Scientist: The surface this binder covers is a helix and its neighbouring loops on a putative response regulator receiver domain protein from Actinoplanes missouriensis.

The target is: MLVVEDDVTMAETIRDGLALQCFTVDLRHDGAAGLSAASGDAYDVIVLDIMLPRIDGREVCRQLRERNVRTPILMLSATSPEDVTGDVLALGADDFLGKPFSFPVLVARLRALSQE

The starting binder is: MKKKKKIKELKQFLKEILKDGNPEQYKKYYDRILPLFKEDKEEYREFKNYLDEMEDDPQQVLFYIKFQLLQKIQALERELQQ

Modelled complex:
């Protein structure tokens, strides 16, 4: 899977936790790098933070769907879920989690998305 | 002021854990981390339940401590921005 998160320590911590759950995780730390990596169709699921420098996660999601990349996307949002849920689903995201989030919930959501 | 000082303390604690890097030593952080969650009873229960379930896997316990510290820091930082 691909994880796009600009906070390097948080990204590495998420990767380490997911590796303990038997996921193989690649990291990218900005929207442009995330968009480039995700466009290669190499991943079964993408974790995409909304708050990214240069190109934010909503714009990454929108561009991936414009390019017909159908990889499942789980968005991470620091904003209230009520304020952003409709927006990210309309852009083509498959699920979202609000920060702070439960790590067991993240794992369950990723397993569900990677099955289709 | 209280939130800024709290953030600084949490970042220093995270820096200590990252520098140590030894999962087998997680118990020395346990007594310092649990009080951070005591004011929210549900948050404390979730944290303690995870630790109890993973107590035989020091790598998972240390991961979870780091993850929860990072989320707490980021949540406080978001509150300062607002």
């Amino acid at each position: 899977m691909l994880v796009v998160e600009d906070d390097v320590t948080m990204a590495e911590t998420i990767r380490d936790g997911l590796a303990l759950q038997c996921f193989t995780v690649d990291l990218r730390h900005d929207g442009a790098a995330g968009l480039s990596a995700a466009s290669g169709d190499a991943y079964d699921v993408i974790v995409l933070d909304i708050m990214l420098p240069r190109i934010d996660g909503r714009e990454v999601c929108r561009q991936l769907r414009e390019r017909n990349v159908r990889t499942p996307i789980l968005m991470l949002s620091a904003t209230s879920p009520e304020d952003v849920t409709g927006d990210v689903l309309a852009l083509g995201a498959d699920d979202f989690l609000g920060k702070p989030f439960s790590f067991p919930v993240l794992v369950a959501r990723l397993r569900a998305l990677s099955q289709e | 002021m209280k939130k800024k000082k709290k953030i600084k303390e949490l970042k220093q604690f995270l820096k200590e854990i990252l520098k140590d890097g030894n999962p087998e030593q997680y118990k020395k952080y346990y007594d310092r981390i649990l009080p951070l969650f005591k004011e929210d009873k549900e948050e404390y229960r979730e944290f303690k339940n995870y630790l109890d379930e993973m107590e035989d896997d020091p790598q998972q316990v240390l991961f979870y401590i780091k993850f929860q510290l990072l989320q707490k820091i980021q949540a406080l930082e978001r509150e300062l921005q607002q």

How do they fit together?

Colleague: Mostly through the binder's fourth helix. Its Q59 and Q60 rest on target L20, F63 on target T13, G17 and F103, F67 on target M10, F101 and F103, and L70 on target T9, M10 and T13. Further along, binder Q71 hydrogen-bonds to the target's F101 backbone and binder Q74 to its D7. All structures and outcomes here are computed predictions, untested by experiment.

Scientist: Do E9→Q, L36→I and M54→Y make this a better binder?

Colleague: Yes, they are predicted to. Binder positions 9 and 36, in the first and second helices, have no steady target contact before or after. Neither does M54, in a loop, but tyrosine there hydrogen-bonds to target Q21, and binder F63 also gains contact with target L20. The new bond may help, though the mutations arrive together. This variant becomes the parent sequence.

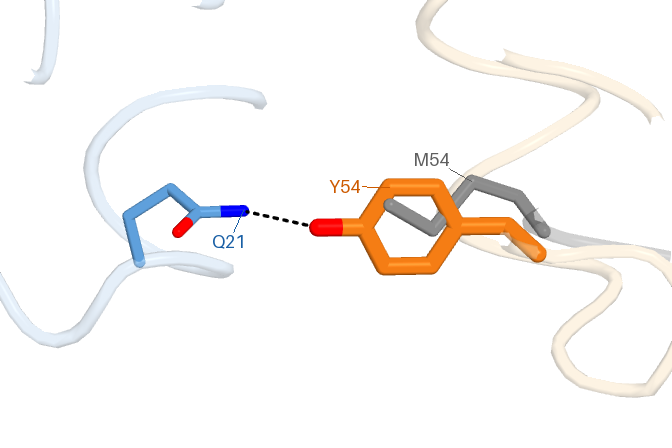
M54→Y beside target Q21, with the old side chain gray, the new one orange and the target residue blue. Each close-up shows one of several predicted models, with close polar atoms joined by dashes; a bond that most other predictions lack is treated as absent in the text.

Scientist: Is binding gained or reduced with K11→R and I33→A?

Colleague: Gained, in the prediction. These positions, in the binder's first and second helices, form no lasting contact with the target in either version, so the contacts don't explain it. Both mutations join the parent sequence.

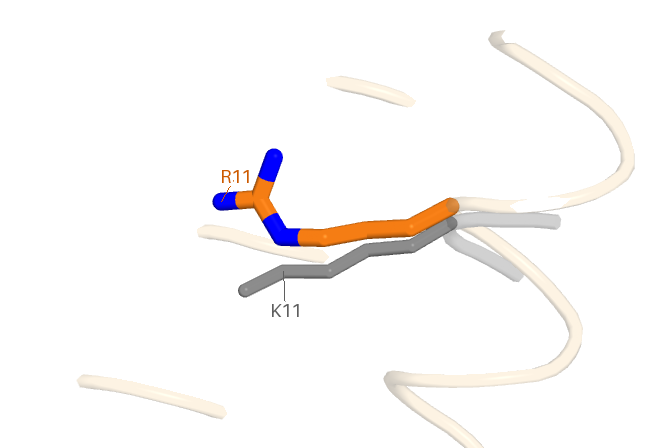
K11→R, with no target residue close enough to draw.

Scientist: Should I expect K27→R and Q59→D to boost binding?

Colleague: No, expect essentially no change. Binder position 27, in the second helix, stays off the target. At 59, the shorter, charged aspartate leans on target L20 as glutamine does, which suggests some tolerance there. The parent sequence stays.

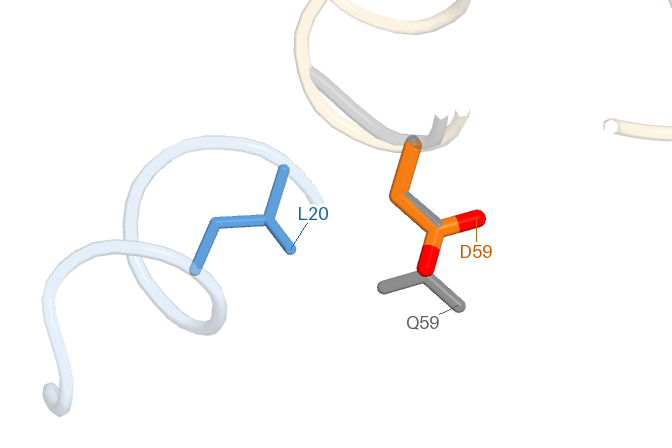
Q59→D beside target L20.

Scientist: Do Y54→F and F63→H improve the binder?

Colleague: No, it is predicted to be far worse. Without its hydroxyl, binder residue 54 loses the hydrogen bond to target Q21. Histidine at 63 still meets target T13, G17 and F103 but loses L20, while binder F67 picks up target T13. A smaller, more polar ring probably suits this greasy patch poorly, but either mutation could be responsible. Neither is kept.

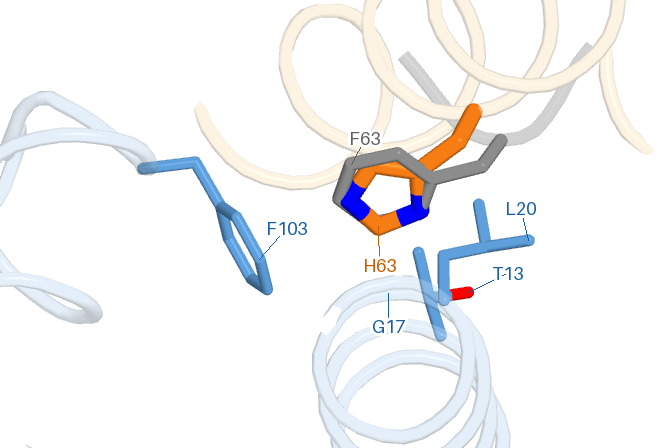
F63→H among target T13, G17, L20 and F103.

Scientist: Is binding gained or reduced with K2→S and L70→I?

Colleague: The prediction is a gain. Position 2, at the binder's tip, has no steady contact either way. Isoleucine at 70 covers the same target T9, M10 and T13 as leucine, and neighbouring binder Q71 now reaches target M10 too. The different branching may fit more snugly, though its effect can't be separated from that of K2→S. Both enter the parent sequence.

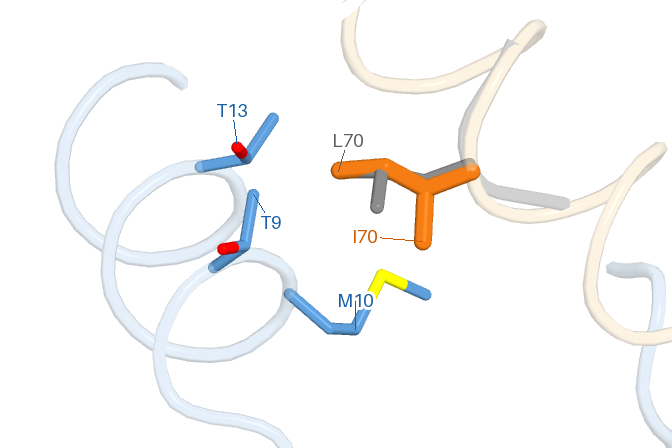
L70→I against target T9, M10 and T13.

Scientist: Should I expect a boost from K6→F and D31→L?

Colleague: No, expect about the same binding. Charged residues become hydrophobic in the binder's first and second helices, but neither position engages the target before or after. They aren't carried forward.

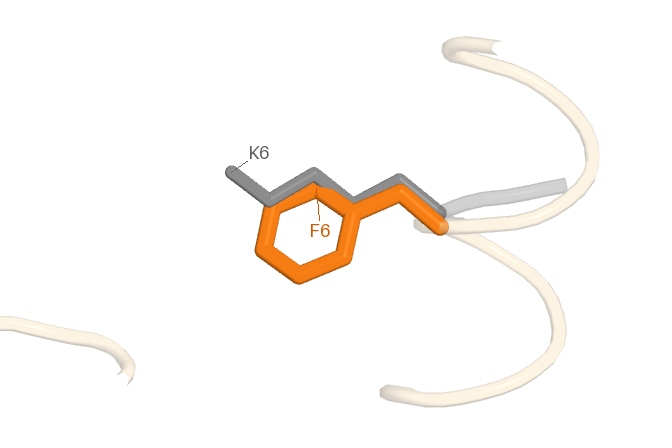
K6→F, with no target residue near enough to show.

Scientist: Do K15→E and P35→E make it a better binder?

Colleague: No, it is predicted to be no different. These also lie in the binder's first two helices, and like the residues they replace, the glutamates find no steady partner on the target. The parent sequence stands.

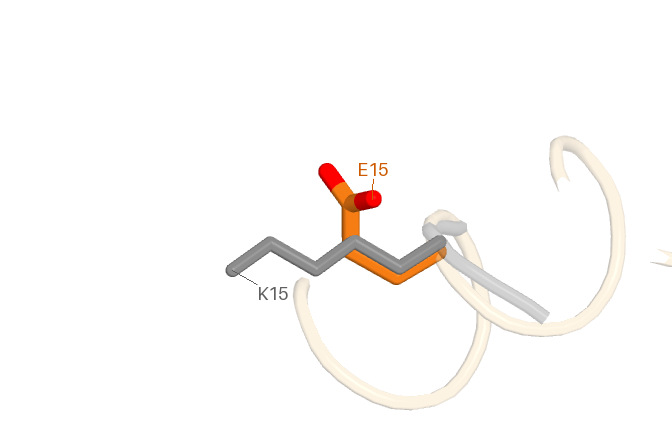
K15→E, with no target residue within drawing range.

Scientist: Is binding gained or reduced with K66→R and F67→L?

Colleague: Neither; predicted binding is about unchanged. In the parent sequence, K66 on the fourth helix forms a salt bridge with target D16. Arginine keeps it and also packs against and hydrogen-bonds to target T13. Leucine at 67 retains target M10, F101 and F103 and adds T13, while binder Q71 settles against target F101. Charge and hydrophobicity are preserved, perhaps explaining the tie. Neither is adopted.

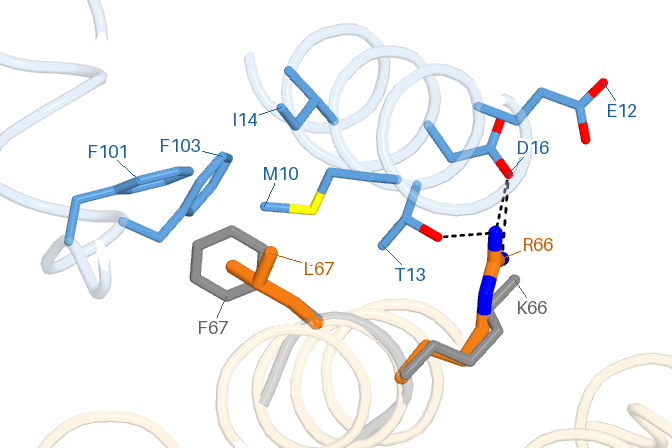
F67→L and K66→R near target M10, T13, D16, F101 and F103.

Scientist: Should I expect F67→L with A75→Q to boost binding?

Colleague: No, expect little or no change. Binder L67 makes the same contacts as before, again suggesting that this site doesn't require an aromatic ring. On the same helix, A75 has no steady contact, and glutamine only grazes target P100. The parent sequence is retained.

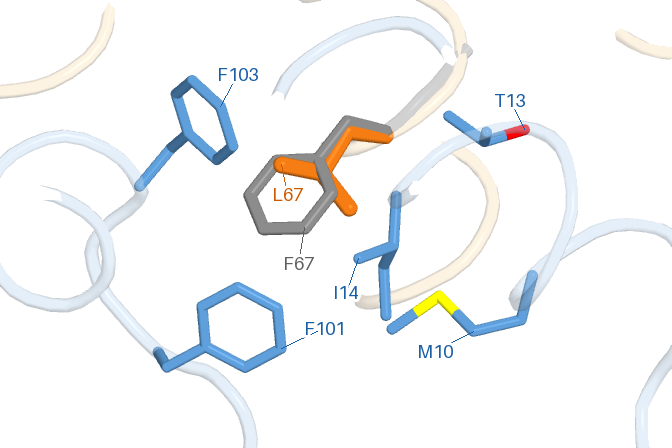
F67→L among target M10, T13, I14, F101 and F103.

Scientist: Do L18→K and K66→R make a better binder?

Colleague: No, a worse one, as modelled. L18, in the binder's first helix, only brushes target T9, whereas lysine forms a salt bridge with target E12. Binder R66 keeps the bridge to target D16. Elsewhere, binder F67 trades target M10 for T13, and binder Q74 gains target M10 and a hydrogen bond to K99. Since K66→R appeared earlier without a decline, L18→K is the likelier cause, perhaps by disturbing the binder's own packing. Both are dropped.

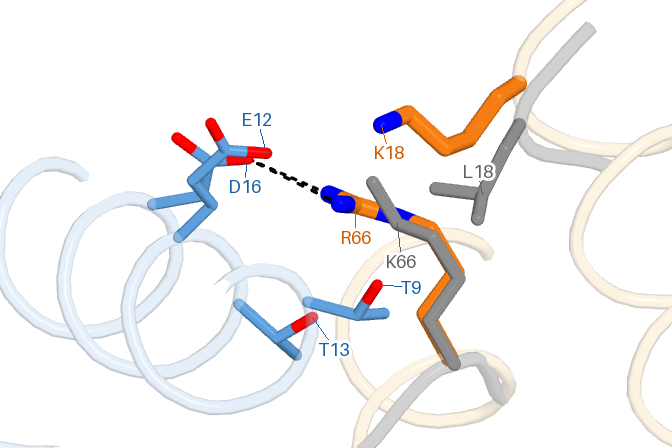
K66→R and L18→K near target T9, E12, T13 and D16.

Scientist: Is binding gained or reduced with Q60→N and F67→L?

Colleague: Neither; the computed result is about level. Binder Q60 rests on target L20, while the shorter asparagine only skims L20 and Q21. Binder L67 again holds the phenylalanine's contacts and adds target T13. A looser touch at 60 seems tolerable in this pairing. The parent sequence doesn't change.

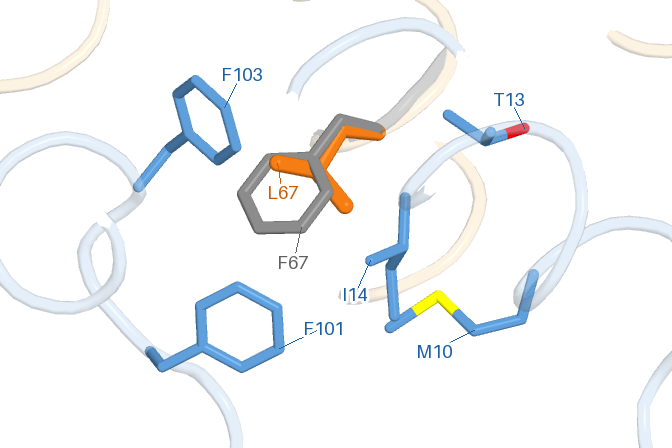
F67→L beside target M10, T13, I14, F101 and F103.

Scientist: Should I expect F67→Y and R78→I to boost binding?

Colleague: No, expect a large decline. Tyrosine at binder 67 keeps target F101 and F103 and hydrogen-bonds to the F101 backbone, but loses M10. Near the end of the same helix, isoleucine gives up R78's contact with target A78. The hydroxyl may pull the ring from its hydrophobic seat, though the loss at 78 could matter too. Neither is kept.

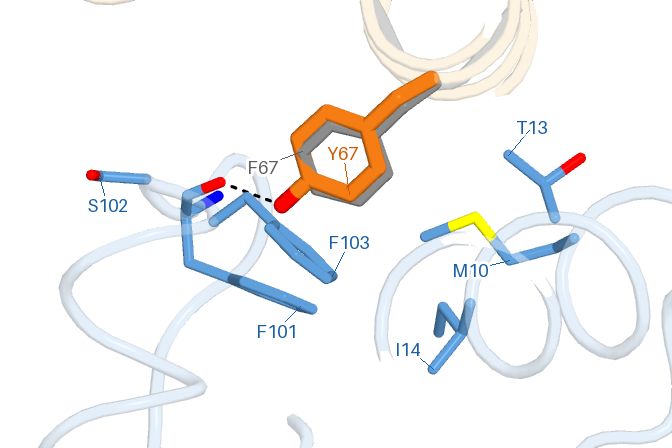
F67→Y near target M10, T13, F101 and F103.

Scientist: Do E46→A, Y54→E and Q60→E make this binder better?

Colleague: No, the prediction is much worse. In this parent sequence, third-helix E46 just brushes target S102 and Y54 only grazes target Q21; their replacements lose even that. Glutamate at 60 hardly reaches target L20. Binder Q59, F67 and I70 lose target L20, M10 and T13 respectively, despite new contacts from binder L14 and F67. Added negative charge near target L20 may unsettle the fit, but Q59→D was tolerated, so charge alone is a doubtful explanation. All are discarded.

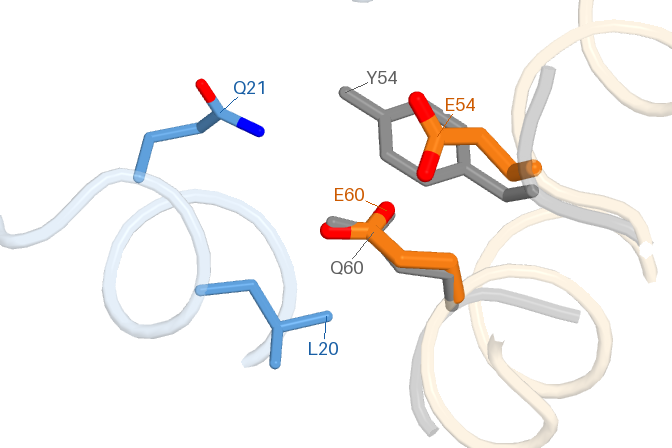
Q60→E and Y54→E near target L20 and Q21.

Scientist: Is binding gained or reduced with F63→L, F67→W and Q74→L?

Colleague: Greatly reduced, by prediction. Binder L63 keeps target G17 and L20 but loses T13 and F103. Binder W67 leaves target M10, adding I14, S102 and a hydrogen bond to the F101 backbone. Binder L74 cannot hydrogen-bond to target D7 and lies against K99 instead. The binder's first helix gains contacts, including a salt bridge from R11 to target D7, while binder Y50, Q60 and I70 lose target P104, L20 and T9 respectively. Resizing both central side chains may shift the whole binder. The parent sequence stays.

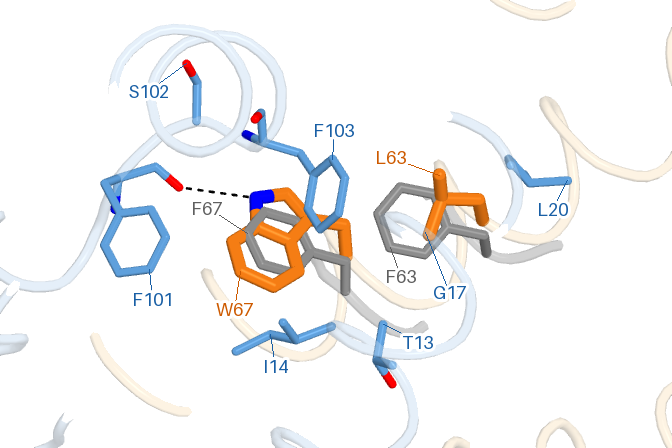
F67→W and F63→L among target T13, I14, G17, L20, F101 and F103.

Scientist: Should I expect a boost from E46→R, Q59→L and F63→Y?

Colleague: No, expect a steep drop. Binder R46 moves from grazing target S102 to resting on P100, and binder L59 loses target L20. Tyrosine at 63 keeps the phenylalanine's contacts, adding target D16 and a hydrogen bond to the T13 backbone. Binder R11 and Q74 also gain contacts, but binder Q60 loses target L20 and F67 swaps target M10 for T13. Accommodating the hydroxyl might displace the helix, although no mutation is isolated. None is retained.

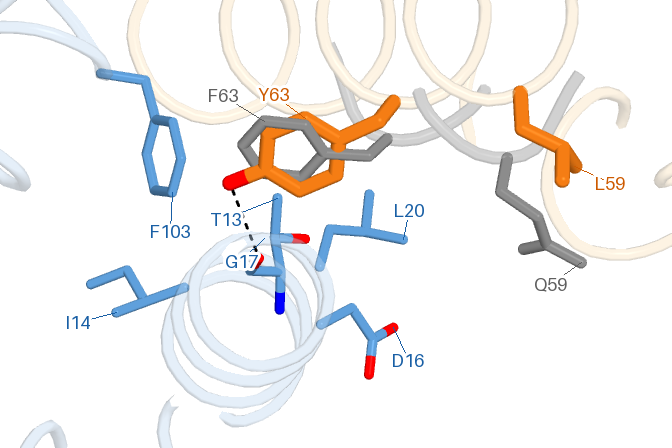
F63→Y and Q59→L near target T13, D16, G17, L20 and F103.

Scientist: Do Q60→A, F63→L and Q74→S make a better binder?

Colleague: No, a far worse one is predicted. Binder A60 scarcely reaches target L20. Binder L63 touches target D16 and L20 but loses T13, G17 and F103, and binder S74 loses the hydrogen bond to target D7. Binder F67 adds target T13, but the smaller side chains probably leave too much uncovered. The parent sequence remains.

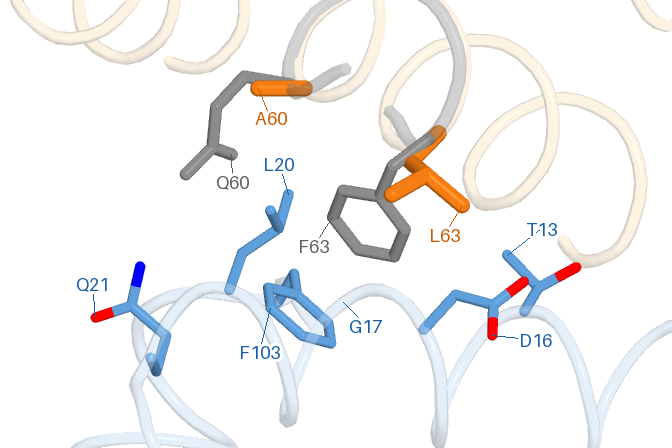
F63→L and Q60→A near target T13, D16, G17, L20 and F103.

Scientist: Is binding gained or reduced with F67→Y and Q71→W?

Colleague: Reduced, in the prediction. Binder Y67 again loses target M10; it packs against T13 and F103 and hydrogen-bonds to the backbone of F101 and F103. Binder W71 spreads over target M10, K99, P100 and F101 but gives up glutamine's bond to the F101 backbone. Both variants with Y67 decline, which casts suspicion on the hydroxyl without proving it responsible. Neither mutation is kept.

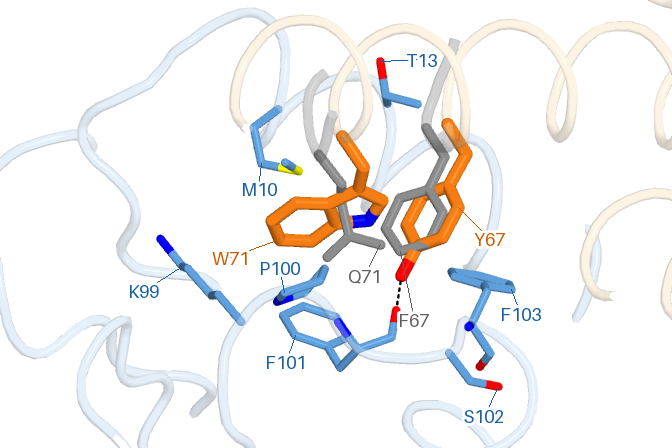
F67→Y and Q71→W near target M10, T13, K99, P100, F101 and F103.

Scientist: Which design comes out best overall?

Colleague: The one carrying K2→S, E9→Q, K11→R, I33→A, L36→I, M54→Y and L70→I. It is predicted to bind far better than the start, with a confidently modelled interface.

Its sequence is: MSKKKKIKQLRQFLKEILKDGNPEQYKKYYDRALPIFKEDKEEYREFKNYLDEYEDDPQQVLFYIKFQLIQKIQALERELQQ

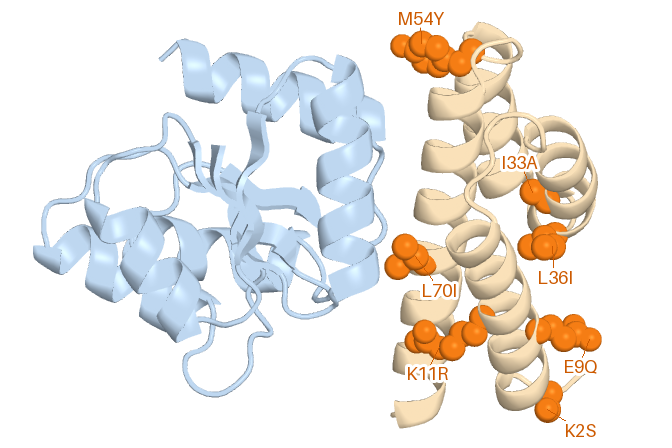
The final complex, with the target pale blue, the binder pale orange and side chains that differ from the start as orange spheres.

Scientist: So what does this target want from a binder?

Colleague: The predictions favor a helix with a hydrophobic middle: phenylalanine at binder 63 over target T13, G17, L20 and F103; phenylalanine or leucine at 67 against target M10, F101 and F103; and an aliphatic residue at 70, isoleucine in the best design, on target T9, M10 and T13.

Around that, they favor lysine or arginine at binder 66 for target D16, and glutamines at 71 and 74 for the target's F101 backbone and D7. At the edges, binder Y50 covers target P104, Q59 and Q60 cover target L20, and R78 covers target A78. Binder Y54 is worth keeping, though its bond to target Q21 doesn't persist.

They disfavor variants that replace F63, put tyrosine or tryptophan at 67, or remove the glutamine bonds, although those mutations always come with others. Above all, avoid trading the central hydrophobic packing for extra hydrogen bonds or salt bridges: several variants gain such bonds and are still predicted to bind worse.